The target was pyridoxamine 5'-phosphate oxidase from Actinomycetes.

Target sequence: MSATTSVELTKAERELLARPLHAILTVAPLPGRRPTPRPVWFEHQPDGSVEIITFARAGRVRRIREDPWAAVLVAAPPGEPEHWVSLEGPASIETDGVADVWRRIAGRYWDLGDPEKRATVEGFLEAEDPVRIVVRPAKVARGG

Starting nanobody, numbered sequentially along the chain: EVQLVESGGGLVQAGGSLRLSCVASGITVSTNDMAWYRQPPGNERDWVATIFDLIAGYADSVKGRFTVSRDNAKNTLYLQMNSLEPEDTATYYCWDYDEEIWGQGTLVTVSS

The two are predicted to dock like this:
């Protein structure tokens, strides 16, 4: 049986993850180093996975290949009731379907009707070797 | 060993433009999360701009005038500086958050 189903999330948590907030990504550090959280663009999928696009030579890709784990934290902005969810679990690097996922994610955060932003988004695909980080949550922490 | 080398500094009149480069070198260099800082004469280093993948952030004093960008095929970070002011005079440094190293700096002097 495929036991890698998503963790159970409430409707409010799924709504929070559907917003184009920055996620805070943490990956396992290299031996002897400390973890370094970073803001990223993301998309939470209907199957419970979390998609992040980066480039193949990024240090976080190397770290996931060495220790295939990641955590993603999303919190409501200041001025709203406190509400947050942290998802963590196995993470993988995927190379298929990158362009479509990237354009969908970028469109969540930028108005791609703006030609300058669209050119930047398309330029990333042409100039970089982008990959998908796919996090399959196995644990959840929540508050608010 | 990883080294960062800045270039492109020089003397420029107020209102002018410069593009700084920071080339990362080493046997197996992969840079992703980087920043520009600057140190005005006699002062501490101040944050200028940061880029994590495509997410860029800027100090208020440079927003709208400076743009950070990256060419990962060349392991090069850029800072495009437009509408330069005398207060932008400083030695500019790049910083690699993952390797935790500084470059050696490039001097920018903006004359009135």
């Amino acid at each position: 049986m495929s036991a890698t189903t998503s963790v159970e999330l409430t409707k409010a948590e799924r709504e929070l993850l559907a917003r184009p907030l920055h996620a805070i990504l943490t990956v396992a550090p290299l031996p002897g180093r400390r973890p370094t959280p970073r803001p990223v663009w993301f998309e939470h999928q209907p199957d419970g996975s979390v998609e992040i696009i980066t480039f193949a030579r990024a240090g976080r890709v190397r770290r996931i290949r060495e220790d295939p784990w990641a955590a993603v934290l999303v919190a409501a902005p200041p001025g709203e009731p406190e509400h947050w969810v942290s998802l963590e679990g196995p993470a993988s690097i995927e190379t298929d379907g990158v362009a479509d996922v990237w354009r969908r994610i970028a469109g969540r955060y930028w108005d791609l009707g703006d030609p300058e932003k669209r050119a930047t988004v398309e330029g990333f695909l042409e100039a970089e070797d982008p990959v998908r980080i796919v996090v399959r949550p196995a644990k959840v922490a929540r508050g608010g | 060993e990883v080294q960062l080398v800045e270039s492109g500094g020089g003397l420029v009149q107020a209102g002018g433009s410069l593009r700084l480069s920071c080339v990362a070198s080493g046997i197996t260099v992969s840079t992703n999360d980087m920043a520009w800082y600057r140190q005005p004469p006699g002062n501490e280093r101040d944050w200028v701009a940061t880029i994590f993948d495509l997410i860029a952030g800027y100090a208020d004093s440079v927003k709208g005038r400076f743009t950070v960008s990256r060419d990962n095929a060349k392991n090069t970070l850029y800072l495009q500086m437009n509408s330069l002011e005398p207060e932008d005079t400083a030695t500019y440094y790049c910083w690699d958050y993952d390797e935790e190293i500084w470059g050696q700096g490039t001097l920018v002097t903006v004359s009135s």

All structures and binding outcomes here were computed, not measured.

## Mutant 1: positions 30, 33 and 52

Per the model, mutating serine 30 to tyrosine and aspartate 33 to glutamate in CDR1, with phenylalanine 52 to leucine in CDR2, probably left affinity about the same. The pose shifted: Tyr30 lay against target Phe55 and Ala127, whereas serine had hydrogen-bonded to the Arg57 backbone. Binder Glu33 kept the salt bridge to target Arg38 but lost that to Arg60, and Leu52 touched Arg60 instead of Arg38 and Pro39. Gains and losses may have cancelled, and the starting design remained the running best.

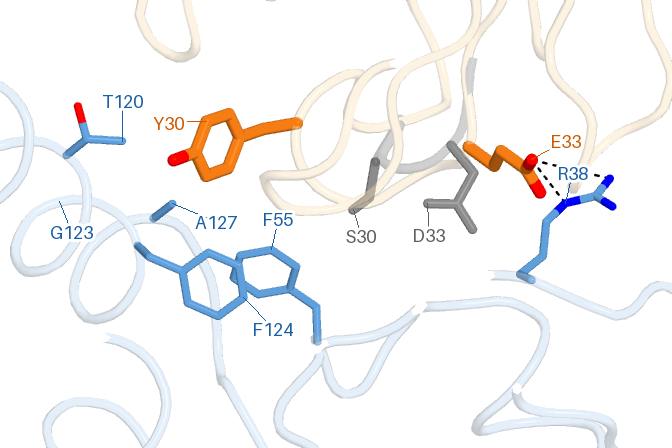
Serine 30 to tyrosine and aspartate 33 to glutamate near target Arg38, Phe55 and Ala127 (blue), with old side chains gray, new ones orange and the old binder overlaid on the new pose. The close-ups each come from a single predicted structure, whose polar contacts are dashed; the discussion ignores those that don't recur across predictions.

## Mutant 2: positions 97 and 98

Tyrosine 97 to arginine and aspartate 98 to serine, both within CDR3, strongly disfavored predicted binding. The model could not place this mutant reliably. Binder Tyr97 had only grazed target Arg38, but Asp98 had formed salt bridges with Arg38 and Arg63. Removing an acid and adding a positive charge beside these arginines plausibly turned attraction into repulsion.

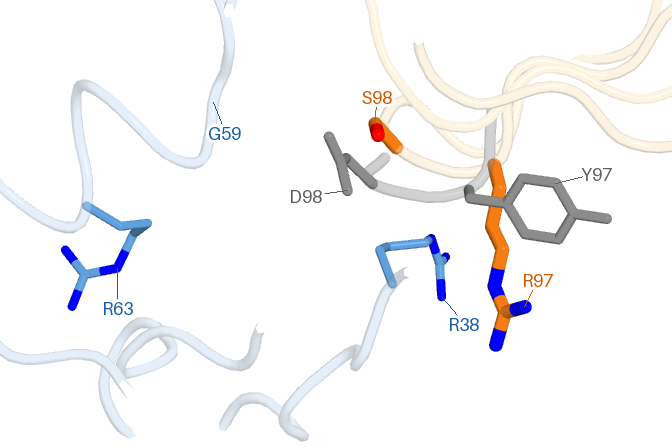
Tyrosine 97 to arginine and aspartate 98 to serine, with target Arg38, Gly59 and Arg63.

## Mutant 3: positions 29, 52 and 98

Valine 29 to leucine in CDR1, phenylalanine 52 to tryptophan and aspartate 98 to serine weakened modelled binding. Trp52 gained a hydrogen bond to the target's Pro39 backbone but stopped packing against Arg38. Binder positions 29 and 30 lost their hold on target Arg57, and neutral Ser98 could not replace the salt bridges to Arg38 and Arg63. Together these losses apparently outweighed the gain.

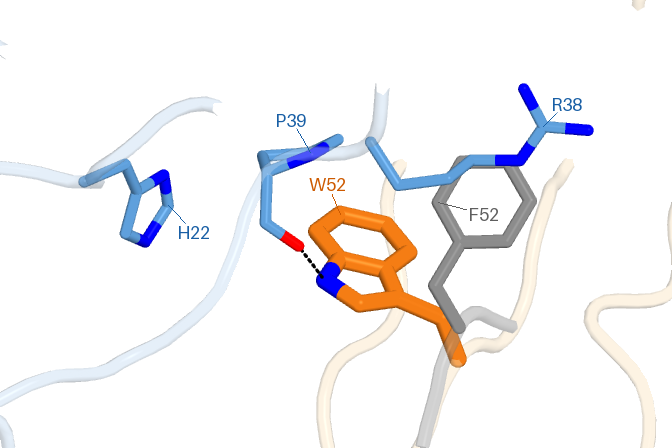
Phenylalanine 52 to tryptophan, with target His22, Arg38 and Pro39.

## Mutant 4: positions 29 and 54

According to the model, valine 29 to phenylalanine and leucine 54 to isoleucine probably boosted affinity. In CDR2, Leu54 had touched target Trp102 and Phe124, while Ile54 nestled among Trp41, Trp102, Trp110 and Thr120. Binder Phe29 merely brushed target Arg57, without valine's backbone hydrogen bond. A better fit of the beta-branched isoleucine in the aromatic pocket seemed a plausible explanation, though neither mutation was tested alone. Both were carried forward in the new running best.

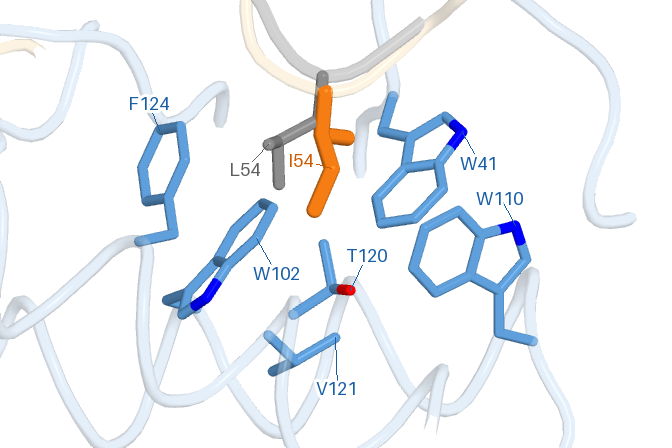
Leucine 54 to isoleucine, with target Trp41, Trp102, Trp110, Thr120 and Phe124.

## Mutant 5: positions 55, 97 and 100

Isoleucine 55 to valine in CDR2, with tyrosine 97 to glutamate and glutamate 100 to tryptophan in CDR3, heavily disfavored computed binding. No dependable pose emerged. Binder Ile55 had rested against target His22, Val40 and Trp41, and Glu100 had paired with target Arg33. A smaller hydrophobic side chain and a missing salt bridge could each have contributed.

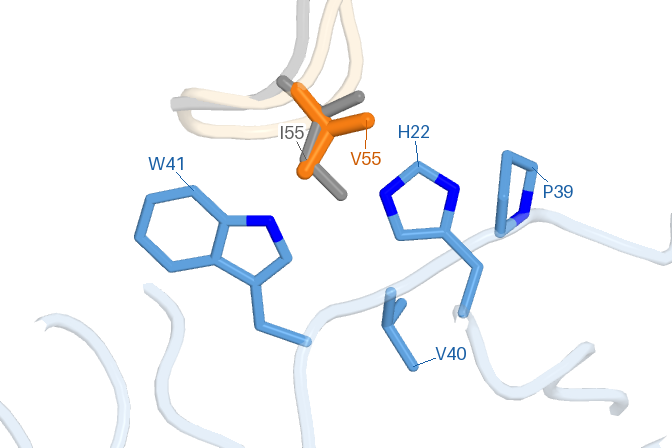
Isoleucine 55 to valine, with target His22, Pro39, Val40 and Trp41.

## Mutant 6: positions 52, 54 and 97

Phenylalanine 52 to leucine, isoleucine 54 to proline and tyrosine 97 to histidine weakened predicted binding. Leu52 and His97 kept their predecessors' contacts, but Pro54 no longer reached target Trp110 or Thr120. Binder Asp53 lost its hydrogen bond to target Thr54 and sat near the like-charged Glu128, while binder Asp33 lost its salt bridge to Arg60. Proline may have both underfilled the pocket and distorted the loop.

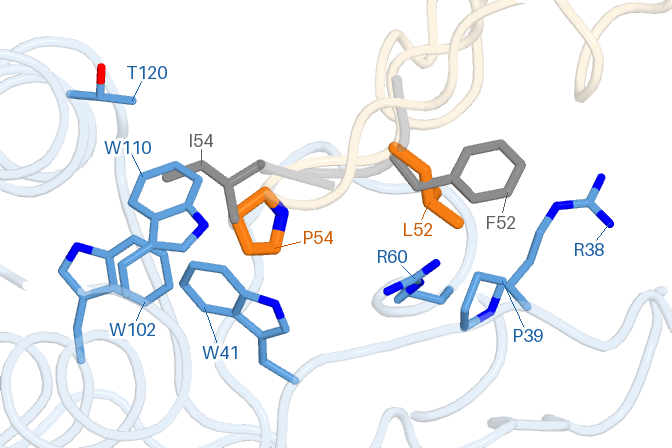
Isoleucine 54 to proline and phenylalanine 52 to leucine, with target Arg38, Pro39, Trp41, Trp102 and Trp110.

## Mutant 7: positions 54, 98 and 100

Per the model, isoleucine 54 to serine, aspartate 98 to phenylalanine and glutamate 100 to aspartate probably lowered affinity sharply. The complex was too uncertain to show new contacts. Small, polar serine was likely a poor match for the target's tryptophan pocket, phenylalanine could not form a salt bridge with target Arg63, and the shorter acid may have struggled to reach target Arg33.

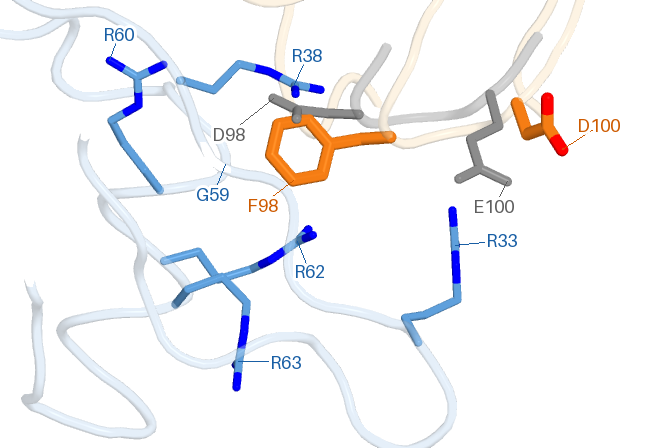
Aspartate 98 to phenylalanine and glutamate 100 to aspartate, with target Arg33, Arg38 and Arg63.

## Mutant 8: position 30

Serine 30 to aspartate, alone within CDR1, disfavored predicted binding. Both residues only skimmed target Arg57 and Ala58, with aspartate also approaching Gly59, so the contacts did not explain the drop. The added acid formed no salt bridge, suggesting that negative charge near this target's arginines was not enough in itself.

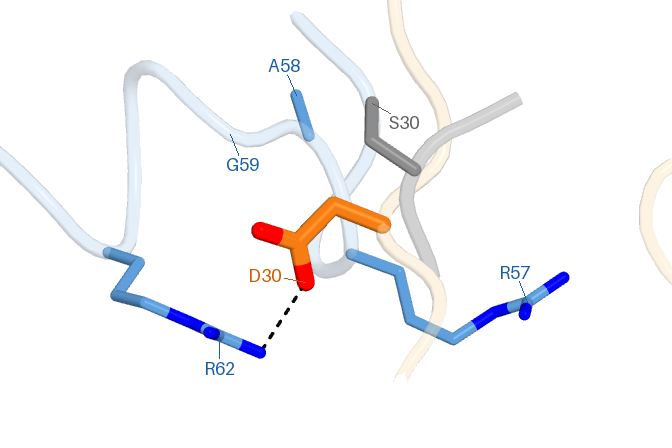
Serine 30 to aspartate, with target Arg57, Ala58, Gly59 and Arg62.

## Mutant 9: position 32

Asparagine 32 to valine in CDR1 improved modelled binding. Valine lay against target Phe55 and Ala58, just as asparagine had, although the binder's framework Arg70 lost contact with Phe55. A nonpolar side chain may have suited that patch better than an amide, which is costly to pull out of water. This mutant became the running best.

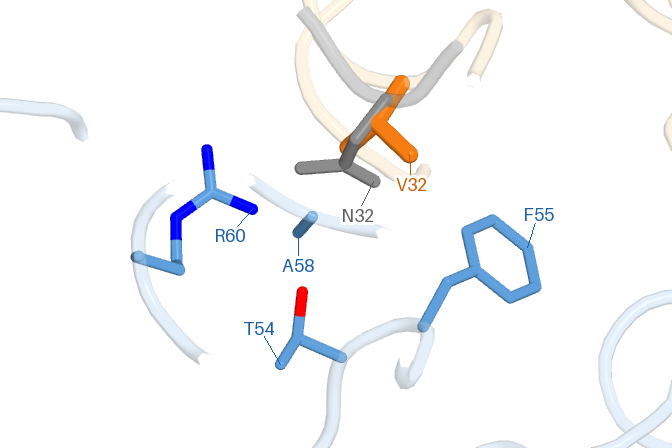
Asparagine 32 to valine, with target Thr54, Phe55, Ala58 and Arg60.

## Mutant 10: positions 32, 52 and 56

In the model, returning valine 32 to asparagine, with phenylalanine 52 to isoleucine and alanine 56 to leucine in CDR2, probably raised affinity. Asn32 now hydrogen-bonded to the target's Gly59 backbone, while binder Thr31 took over the packing against Phe55 and bonded to the Arg57 backbone. Ile52 kept target Pro39 but released Arg38, and position 56 still had no lasting target contact.

Asparagine may have fared differently here because it had found a polar partner, but no single mutation could be credited. All three passed into the new running best.

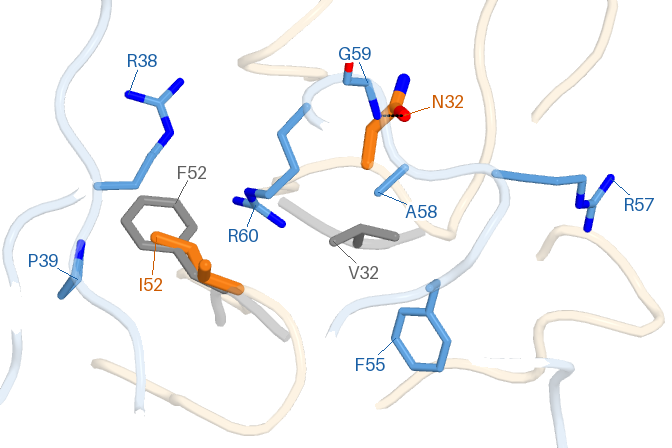
Valine 32 to asparagine and phenylalanine 52 to isoleucine, with target Arg38, Pro39, Phe55, Arg57 and Gly59.

## Mutant 11: positions 33, 53 and 100

Aspartate 33 to phenylalanine, aspartate 53 to serine and glutamate 100 to alanine, one in each binding loop, strongly disfavored predicted binding. The model settled on no trustworthy arrangement. On the target, Arg38 and Arg60 had paired with binder Asp33, Arg60 also with Asp53, and Arg33 with Glu100. Removing these acids together presumably dismantled much of the charge network.

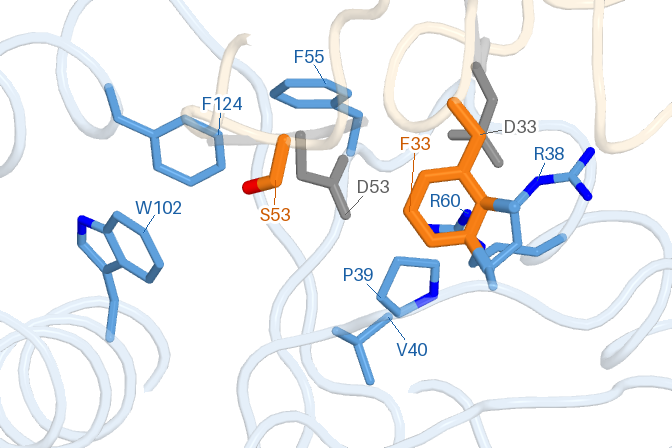
Aspartate 53 to serine and aspartate 33 to phenylalanine, with target Arg38, Phe55, Arg60 and Phe124.

## Mutant 12: positions 31 and 33

Threonine 31 to glutamine and aspartate 33 to tryptophan, both in CDR1, greatly weakened computed binding. The binder's placement was again uncertain. Thr31 had fitted against target Phe55, Arg57 and Glu128, where a longer side chain may have sat poorly. Tryptophan offered bulk but no charge to target Arg38 and Arg60.

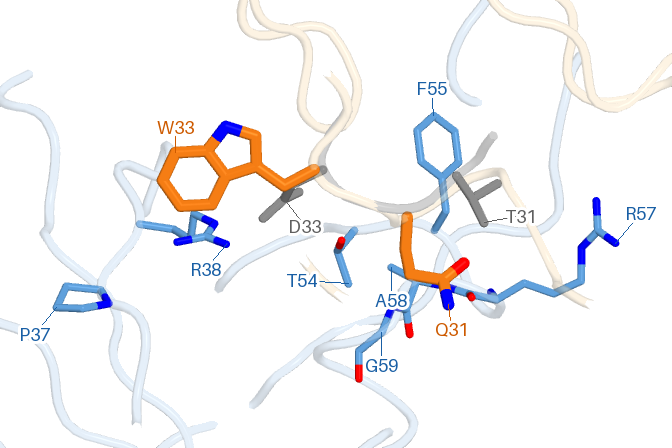
Threonine 31 to glutamine and aspartate 33 to tryptophan, overlaid on the earlier design's pose, with target Arg38, Phe55 and Arg57.

## Mutant 13: position 33

Per the model, aspartate 33 to asparagine probably lowered affinity by a wide margin. The salt bridges to target Arg38 and Arg60 vanished, leaving a glancing contact with Arg60, and binder Thr31 and Asn32 lost their hydrogen bonds to the target backbone. Because asparagine is nearly the same size as aspartate, this mutant gave the clearest evidence that the charge mattered.

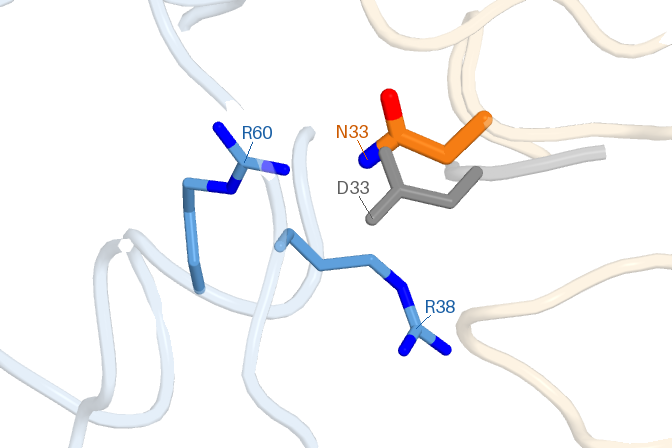
Aspartate 33 to asparagine, with target Arg38 and Arg60.

## Mutant 14: position 98

Aspartate 98 to glutamate within CDR3 disfavored modelled binding. Aspartate had bridged target Arg38 and Arg63 and touched Gly59, whereas glutamate made only a backbone hydrogen bond to target Arg33. CDR1 also lost contacts with target Arg57 and Gly59. The extra methylene apparently carried the same charge out of position.

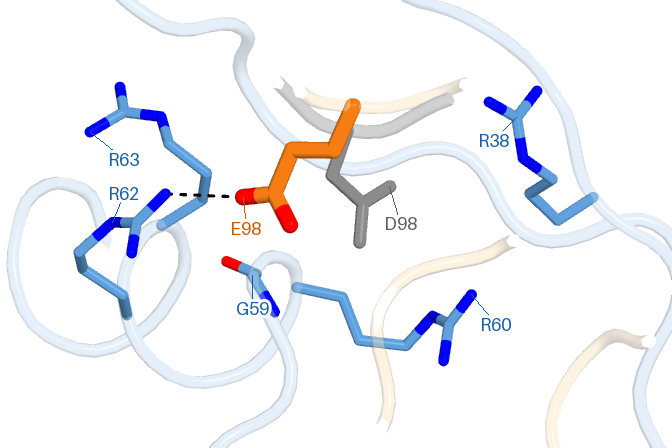
Aspartate 98 to glutamate, with target Arg38, Gly59 and Arg63.

## Mutant 15: position 33

Aspartate 33 to glutamate, this time alone, weakened predicted binding. Glutamate kept the salt bridges to target Arg38 and Arg60, but binder Thr31 and Asn32 lost their hydrogen bonds to the target backbone, suggesting that the longer side chain displaced the loop. In mutant 1, the different background and accompanying mutations may have masked such a cost.

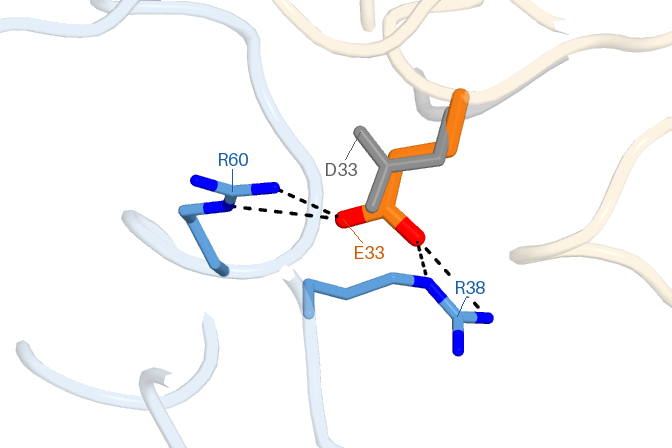
Aspartate 33 to glutamate, with target Arg38 and Arg60.

## What the predictions favored

Mutant 10 was the overall best, with a confidently modelled interface and far better predicted binding than the start. It carried valine 29 to phenylalanine, phenylalanine 52 to isoleucine, leucine 54 to isoleucine and alanine 56 to leucine.

Final sequence: EVQLVESGGGLVQAGGSLRLSCVASGITFSTNDMAWYRQPPGNERDWVATIIDIILGYADSVKGRFTVSRDNAKNTLYLQMNSLEPEDTATYYCWDYDEEIWGQGTLVTVSS

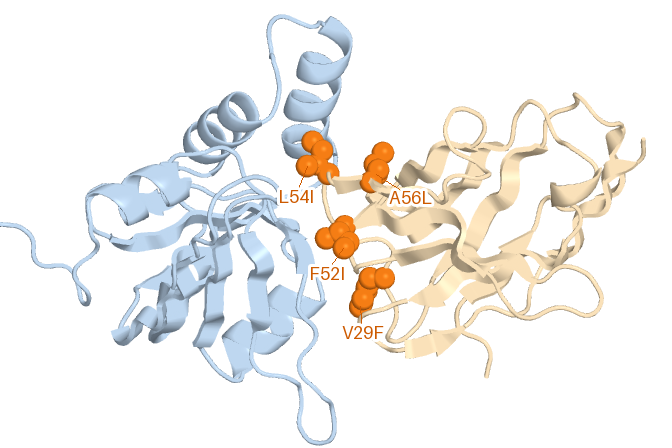
The final complex, with the target pale blue, the binder pale orange and side chains that differ from the start as orange spheres.

The predictions favored precisely placed acids facing the target's arginines: binder Asp33 against Arg38 and Arg60, Asp53 against Arg60, Asp98 against Arg38 and Arg63, and Glu100 against Arg33. Single mutations supported aspartate specifically at 33 and 98, while the evidence for 53 and 100 came from contacts and combined mutants.

They also favored branched hydrophobic side chains in CDR2, with binder Ile54 in the pocket of target Trp41, Trp102 and Trp110, and binder Ile52 and Ile55 around target Pro39. In CDR1, Thr31 and Asn32 hydrogen-bonded to the target backbone, although valine was preferred at 32 in an earlier background.

The changes to avoid were neutralizing or lengthening the binder's aspartates at 33 and 98, and adding an aspartate at 30. Proline or serine at 54 and valine at 55 also looked risky, though each appeared only alongside other mutations.